User: Which surface of the target, a plasmid stabilization system protein, does this nanobody cover?

Target: MTGYDFHPEARFDLDEIWEFIRADNLDAADRMIAEILSRIRALVPFPGQGHRRPDLTSRPLRFILVREYLIAYAPDEKPLWVVAVMHGRRSPRVMAAILRSREGRA

Starting nanobody: QLQLVESGGGLVQAGGSMRLSCAASGFVEIVVMGWHRQAPGKQRELVAKITVFMIYIDDSVKGRFTISRDNTKNTVYLQMNSLKVEDTAVYYCAAIVIGGSRIPDYWGQGTQVTVSS

This is the structural model for those sequences.
Amino acid sequence: MTGYDFHPEARFDLDEIWEFIRADNLDAADRMIAEILSRIRALVPFPGQGHRRPDLTSRPLRFILVREYLIAYAPDEKPLWVVAVMHGRRSPRVMAAILRSREGRA
Amino acid sequence: QLQLVESGGGLVQAGGSMRLSCAASGFVEIVVMGWHRQAPGKQRELVAKITVFMIYIDDSVKGRFTISRDNTKNTVYLQMNSLKVEDTAVYYCAAIVIGGSRIPDYWGQGTQVTVSS
């Protein structure tokens, strides 16, 4: 009922982020996940606010940056569909491969 | 705007088991729910917490306590097994929400757990 949902692998992306941060600071890990989810929720009424990345995908996906994390989502899906949450330091080739592997709902 | 209500506390013999529940009500999206405890004369300490994706359990209770969440009821549970007298405390439910600025953003009123030898 939040107006957004996740590709199963995008949920694991969030797990990886949380695990990485909590090694140093558990409260910071929790707050980062909350910040990412807050920004995703803000997309629901205004799904076009992200930018396109034709270098990464020909799919109708849009992207927002939350700190160092790049969030890929499908703005036209209902509920809004989050495909990936990727560290921005990953190469474009790796990011494109991730997005290709997550075509469709599974 | 969020209310947390704990239940399930009480008196139990050492070695016994108890299950605490925390029901959340309100229209705030919850990111983390968890349990803290405060023994007499001690500071409140984290016991366990659960996010949408991950579980944390403090080392002092690992192997004895487990945490789970029922998203359909917006409820978190703490299953406490092999209880020891040192587990005696007031157990508080806590939540971190979207848009919050505190850690945690909300607390319940607490439920007393007393473990007798």

Model: Mainly two helices and a neighboring strand, where the target's hydrophobic L14, W18, L26 and L37 lie among its charged D30, R31 and R41. Numbering runs sequentially along each chain, without an antibody scheme. The structures and binding effects described here, however plausible, are computed rather than measured. Each trial makes one replacement in the template, the best nanobody so far.

User: Suppose T51->V were present. Would predicted binding be poorer?

Model: No, better, so this becomes the template. In CDR2, threonine has no steady target contact, whereas valine rests against target W18. Exchanging a hydroxyl for a methyl probably suits that aromatic neighbor without adding bulk.

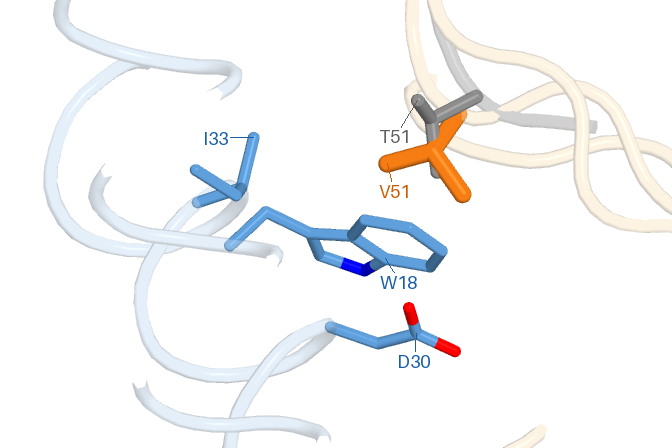
T51->V is shown with the old side chain gray, the new one orange, and target W18, D30 and I33 blue. These views use one predicted model apiece and draw its polar contacts as dashes; the text goes by what most predictions agree on, which may be fewer bonds.

User: With V52->Y, does the modelled binder become less sticky?

Model: No, it is predicted to be about equally sticky, and valine stays. This CDR2 valine only grazes target I33 and L37, while tyrosine lies against F6, L14 and L37. The broader contact brings no evident benefit.

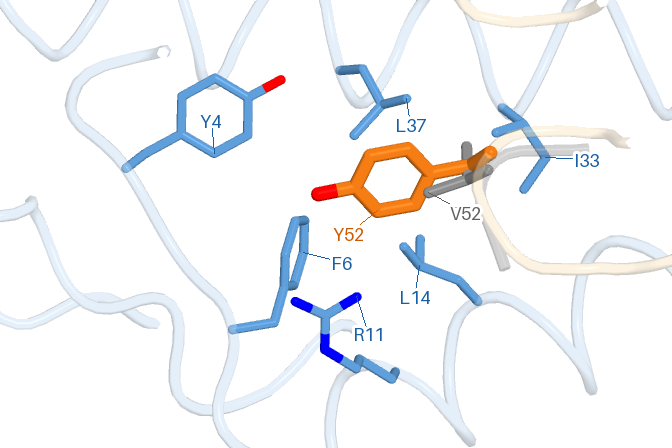
V52->Y is shown with target F6, L14, I33 and L37.

User: Would ordering I98->P give me a better predicted binder?

Model: No, a worse one. In CDR3, isoleucine touches target L37 and S38; proline keeps only S38, and binder E29 also loses target T2. Giving up the hydrophobic L37 contact may explain the decline.

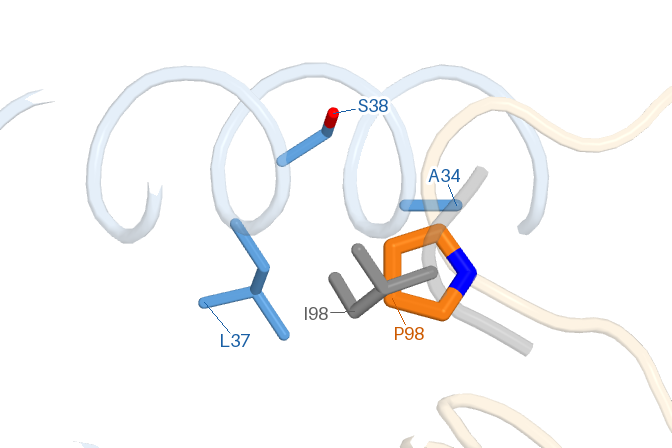
I98->P is shown with target A34, L37 and S38.

User: Can V31->W out-bind the template in the predictions?

Model: No, it falls far short. This CDR1 valine sits against target A34 and L37, and the tryptophan variant cannot be placed reliably. The space beside the helix is probably too tight for an indole.

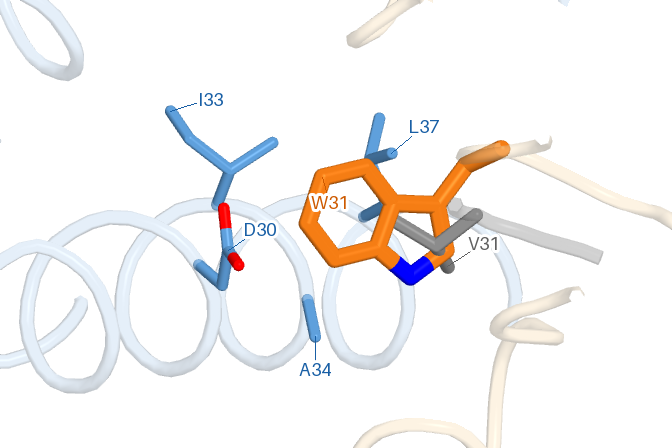
V31->W is shown with target D30, I33, A34 and L37.

User: True or false: Y56->A strengthens predicted binding.

Model: False; computed binding weakens. Both residues touch target W18 from CDR2, but alanine offers much less surface, which likely matters. Backbone hydrogen bonds gained from binder G100 and R102 to target R31 do not compensate.

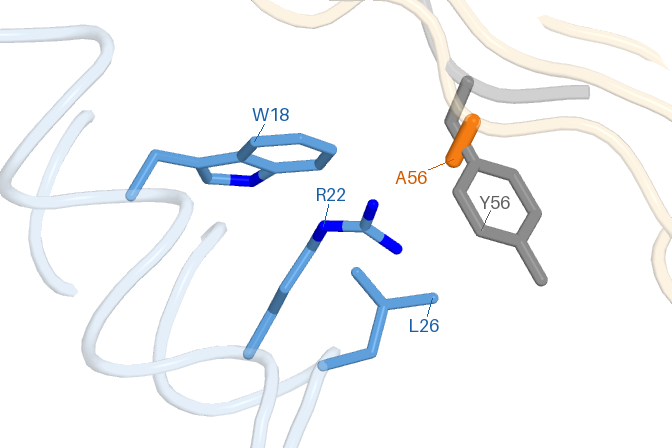
Y56->A is shown with target W18, R22 and L26.

User: Claim: I96->Y is a better predicted binder than the template. Agree or disagree?

Model: Disagree; it is expected to bind far worse. Isoleucine in CDR3 leans on target D30, while the tyrosine variant has no dependable binding arrangement. Its ring may crowd the helix.

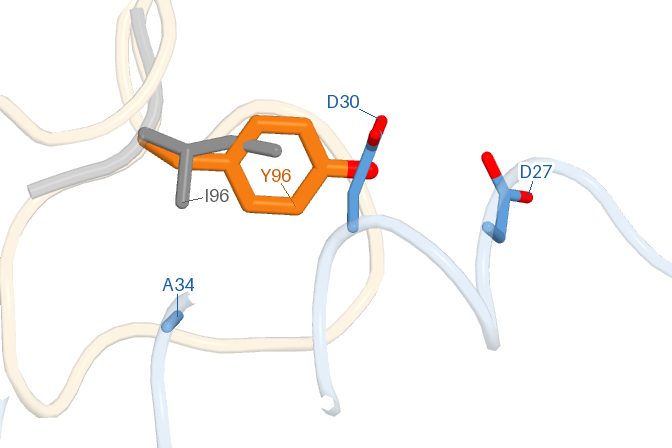
I96->Y is shown with target D27, D30 and A34.

User: Suppose V32->E were present. Would modelled binding be poorer?

Model: Yes, far poorer. This CDR1 valine contacts target D30, and with glutamate the nanobody's placement becomes uncertain. Repulsion between neighboring carboxylates is a likely cause.

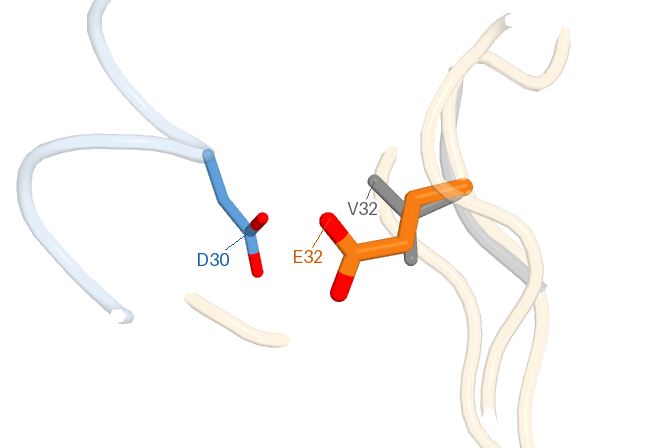
V32->E, laid onto the template's pose, is shown with target D30.

User: With I98->N, does predicted stickiness drop?

Model: Yes, sharply. Isoleucine covers target L37 and S38, whereas asparagine yields no trustworthy complex. Together with the proline result, this suggests that the position needs a hydrophobic side chain able to reach L37.

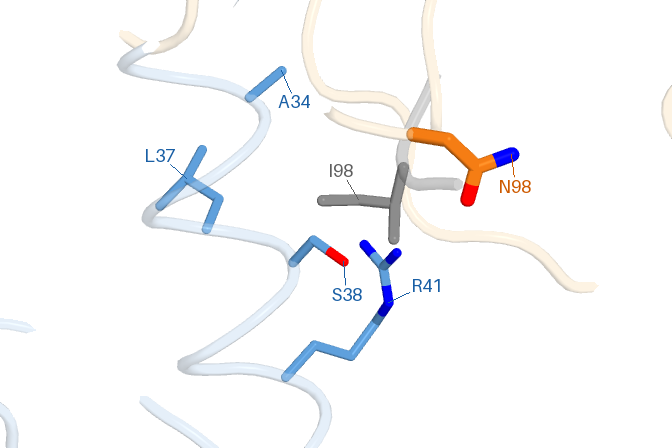
I98->N is shown with target A34, L37, S38 and R41.

User: Would ordering V51->W give me a better modelled binder?

Model: No, a much worse one. Valine touches target W18, and tryptophan adds L14, D15 and I33. Binder M54 gains target E19, but binder V32 loses target D30. Despite its extra contacts, the large ring may push the nanobody out of its fit.

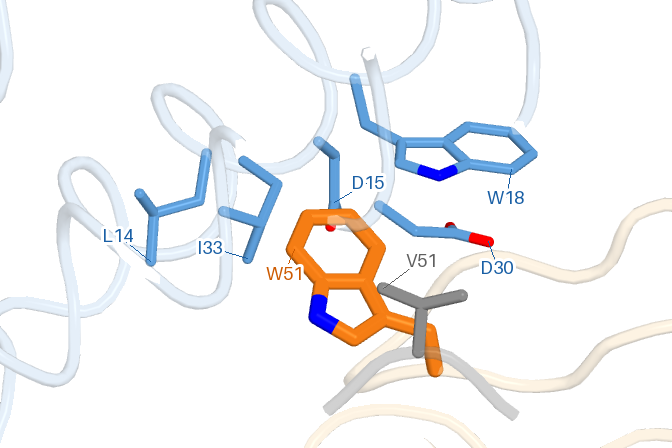
V51->W is shown with target L14, D15, W18, D30 and I33.

User: Can I96->L be expected to out-bind the template?

Model: No, it roughly ties, so isoleucine stays. Leucine keeps the contact with target D30 and adds R31. The position seems to tolerate different branching when size and hydrophobicity are preserved.

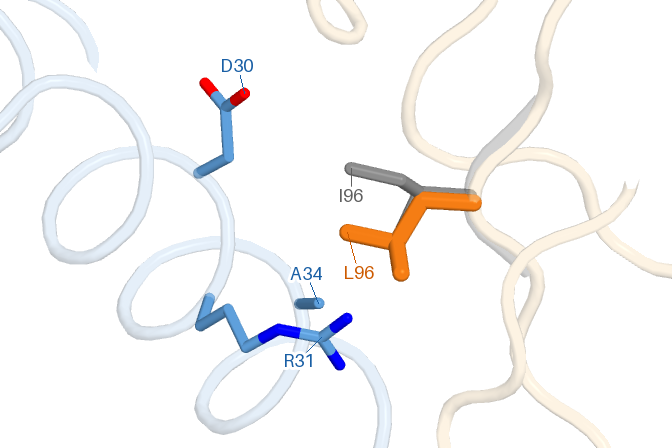
I96->L is shown with target D30, R31 and A34.

User: True or false: E29->W strengthens computed binding.

Model: False; predicted binding gets weaker. This CDR1 glutamate touches target T2, hydrogen-bonds to Y4 and forms a salt bridge with R41. Tryptophan rests against T2 and R41 but makes neither polar bond, which probably accounts for the loss.

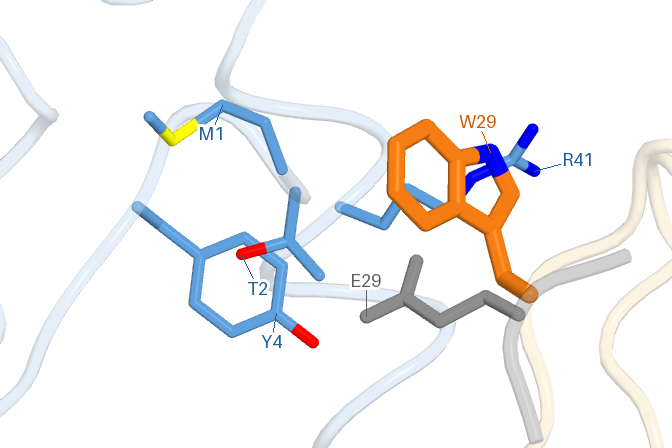
E29->W is shown with target T2, Y4 and R41.

User: Claim: F53->W is a better modelled binder than the template. Agree or disagree?

Model: Agree, it is predicted to bind better and is carried forward. In the template's CDR2, phenylalanine contacts target R11. Tryptophan spans target F6, R11 and L14 and hydrogen-bonds to D15, while binder M54 gains target I33. The indole plausibly helps by combining a broad face with an NH donor.

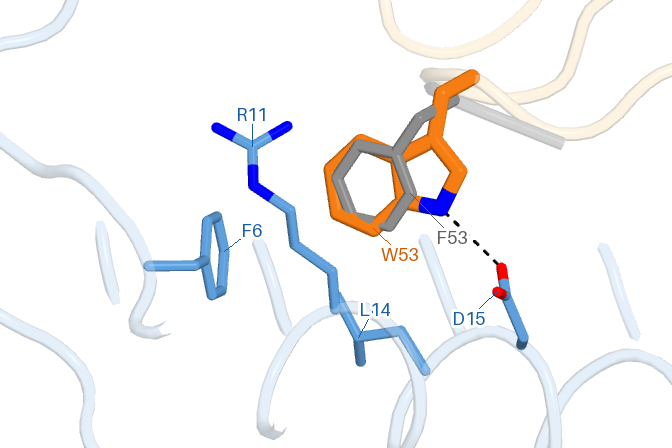
F53->W is shown with target F6, R11, L14 and D15.

User: Suppose V28->G were present. Would predicted binding be poorer?

Model: No, better, and glycine joins the template. Neither residue steadily touches the target, so contacts do not explain the gain. Glycine might let CDR1 adopt a more favorable backbone shape.

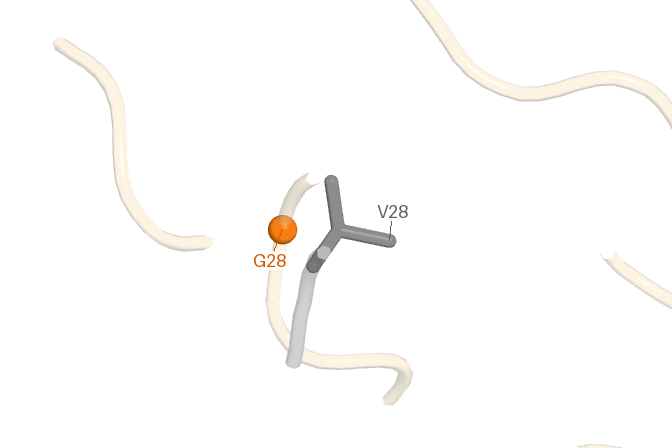
V28->G is shown with no target residue near enough to draw.

User: With V52->Y on this template, does the modelled binder become less sticky?

Model: Yes, it is predicted to be less sticky. Both residues now contact just target L37. Tyrosine tied earlier, when it also reached target F6 and L14. Binder W53 now occupies that patch, so the rings may compete, although binder position 28 has changed too.

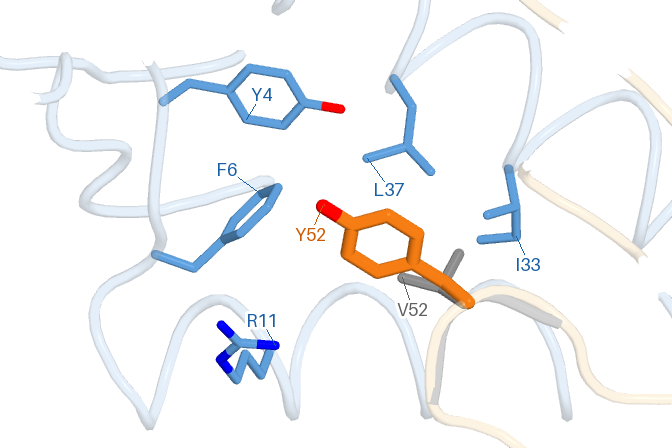
V52->Y is shown with target Y4, F6, R11, I33 and L37.

User: Would ordering W53->F give me a better predicted binder?

Model: No, a worse one. Phenylalanine retains target F6, R11 and L14 but loses the hydrogen bond to D15. That points to this bond as part of tryptophan's advantage.

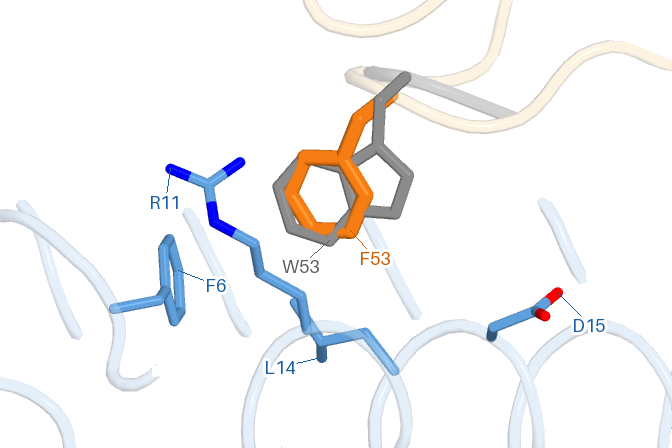
W53->F is shown with target F6, R11, L14 and D15.

User: Can Y56->R out-bind the template in the predictions?

Model: No, it falls short. Tyrosine lies against target W18 and L26. Arginine keeps W18, loses L26 and brings positive charge near target R22, so both reduced packing and repulsion may contribute.

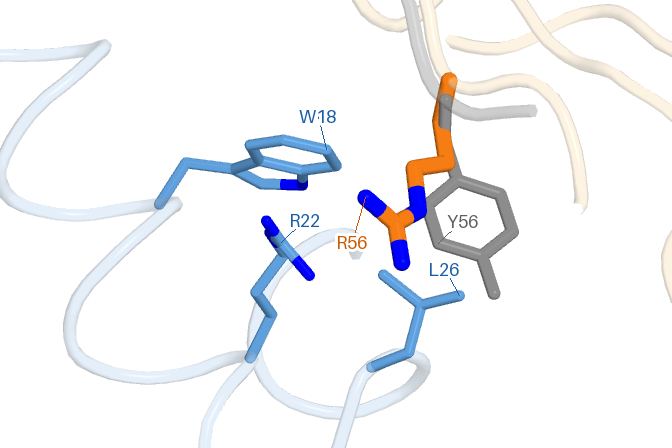
Y56->R is shown with target W18, R22 and L26.

User: True or false: I96->A strengthens predicted binding.

Model: False; computed binding gets far weaker. Isoleucine here touches target R31, while alanine has no steady contact. Binder V32 loses target D30, binder I98 loses target A34, and binder I103 loses its backbone hydrogen bond to target R31. New packing by binder V51 and I103 around target D30 and R31 does not compensate. Isoleucine's bulk seems to support the surrounding interface.

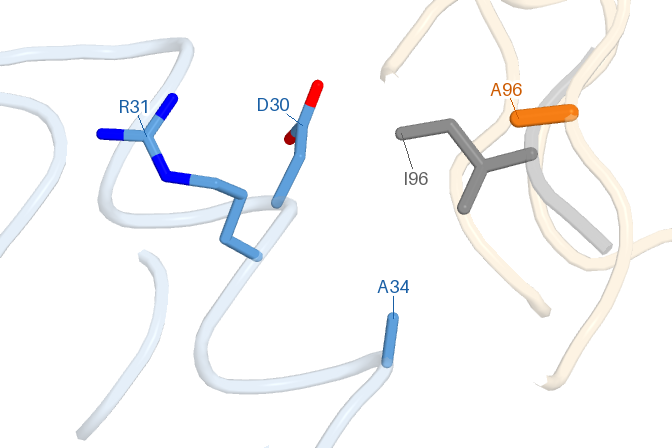
I96->A is shown with target D30, R31 and A34.

User: Which design is best overall?

Model: The one carrying T51->V, F53->W and V28->G. It is predicted to bind far better than the start, with a confidently modelled interface.

Final nanobody: QLQLVESGGGLVQAGGSMRLSCAASGFGEIVVMGWHRQAPGKQRELVAKIVVWMIYIDDSVKGRFTISRDNTKNTVYLQMNSLKVEDTAVYYCAAIVIGGSRIPDYWGQGTQVTVSS

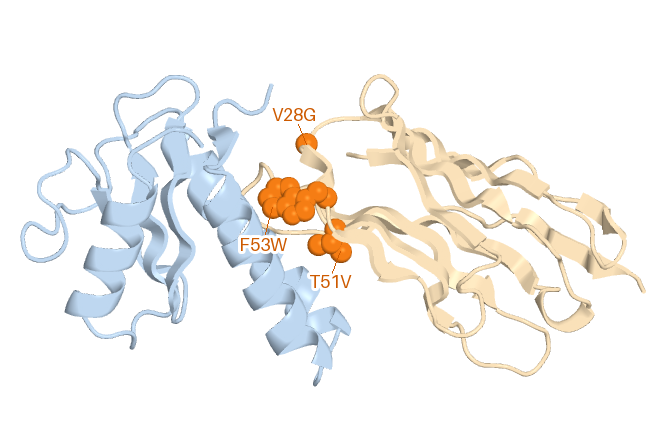
The final complex is shown with the target pale blue, the binder pale orange, and the side chains that differ from the start as orange spheres.

User: What does this target want from a binder?

Model: The predictions favor moderately sized aliphatic side chains against the helices: binder V31 and I98 at target A34 and L37, binder V32 at target D30, binder V51 at target W18 and I33, and isoleucine or leucine at binder position 96. Aromatics are favored at binder W53, which hydrogen-bonds to target D15, and binder Y56, over target W18 and L26.

They also favor binder E29 facing target Y4 and R41, and binder G28 outside the contact surface. Binder K49 and D105 form modelled salt bridges with target D30 and R31, respectively, though no trial tests them.

In the binder, the predictions disfavor large rings at 29, 31, 51 and 96, tyrosine at 52 alongside W53, alanine at 56 or 96, and proline or asparagine at 98. They likewise argue against placing negative charge beside target D30 or positive charge beside target R22.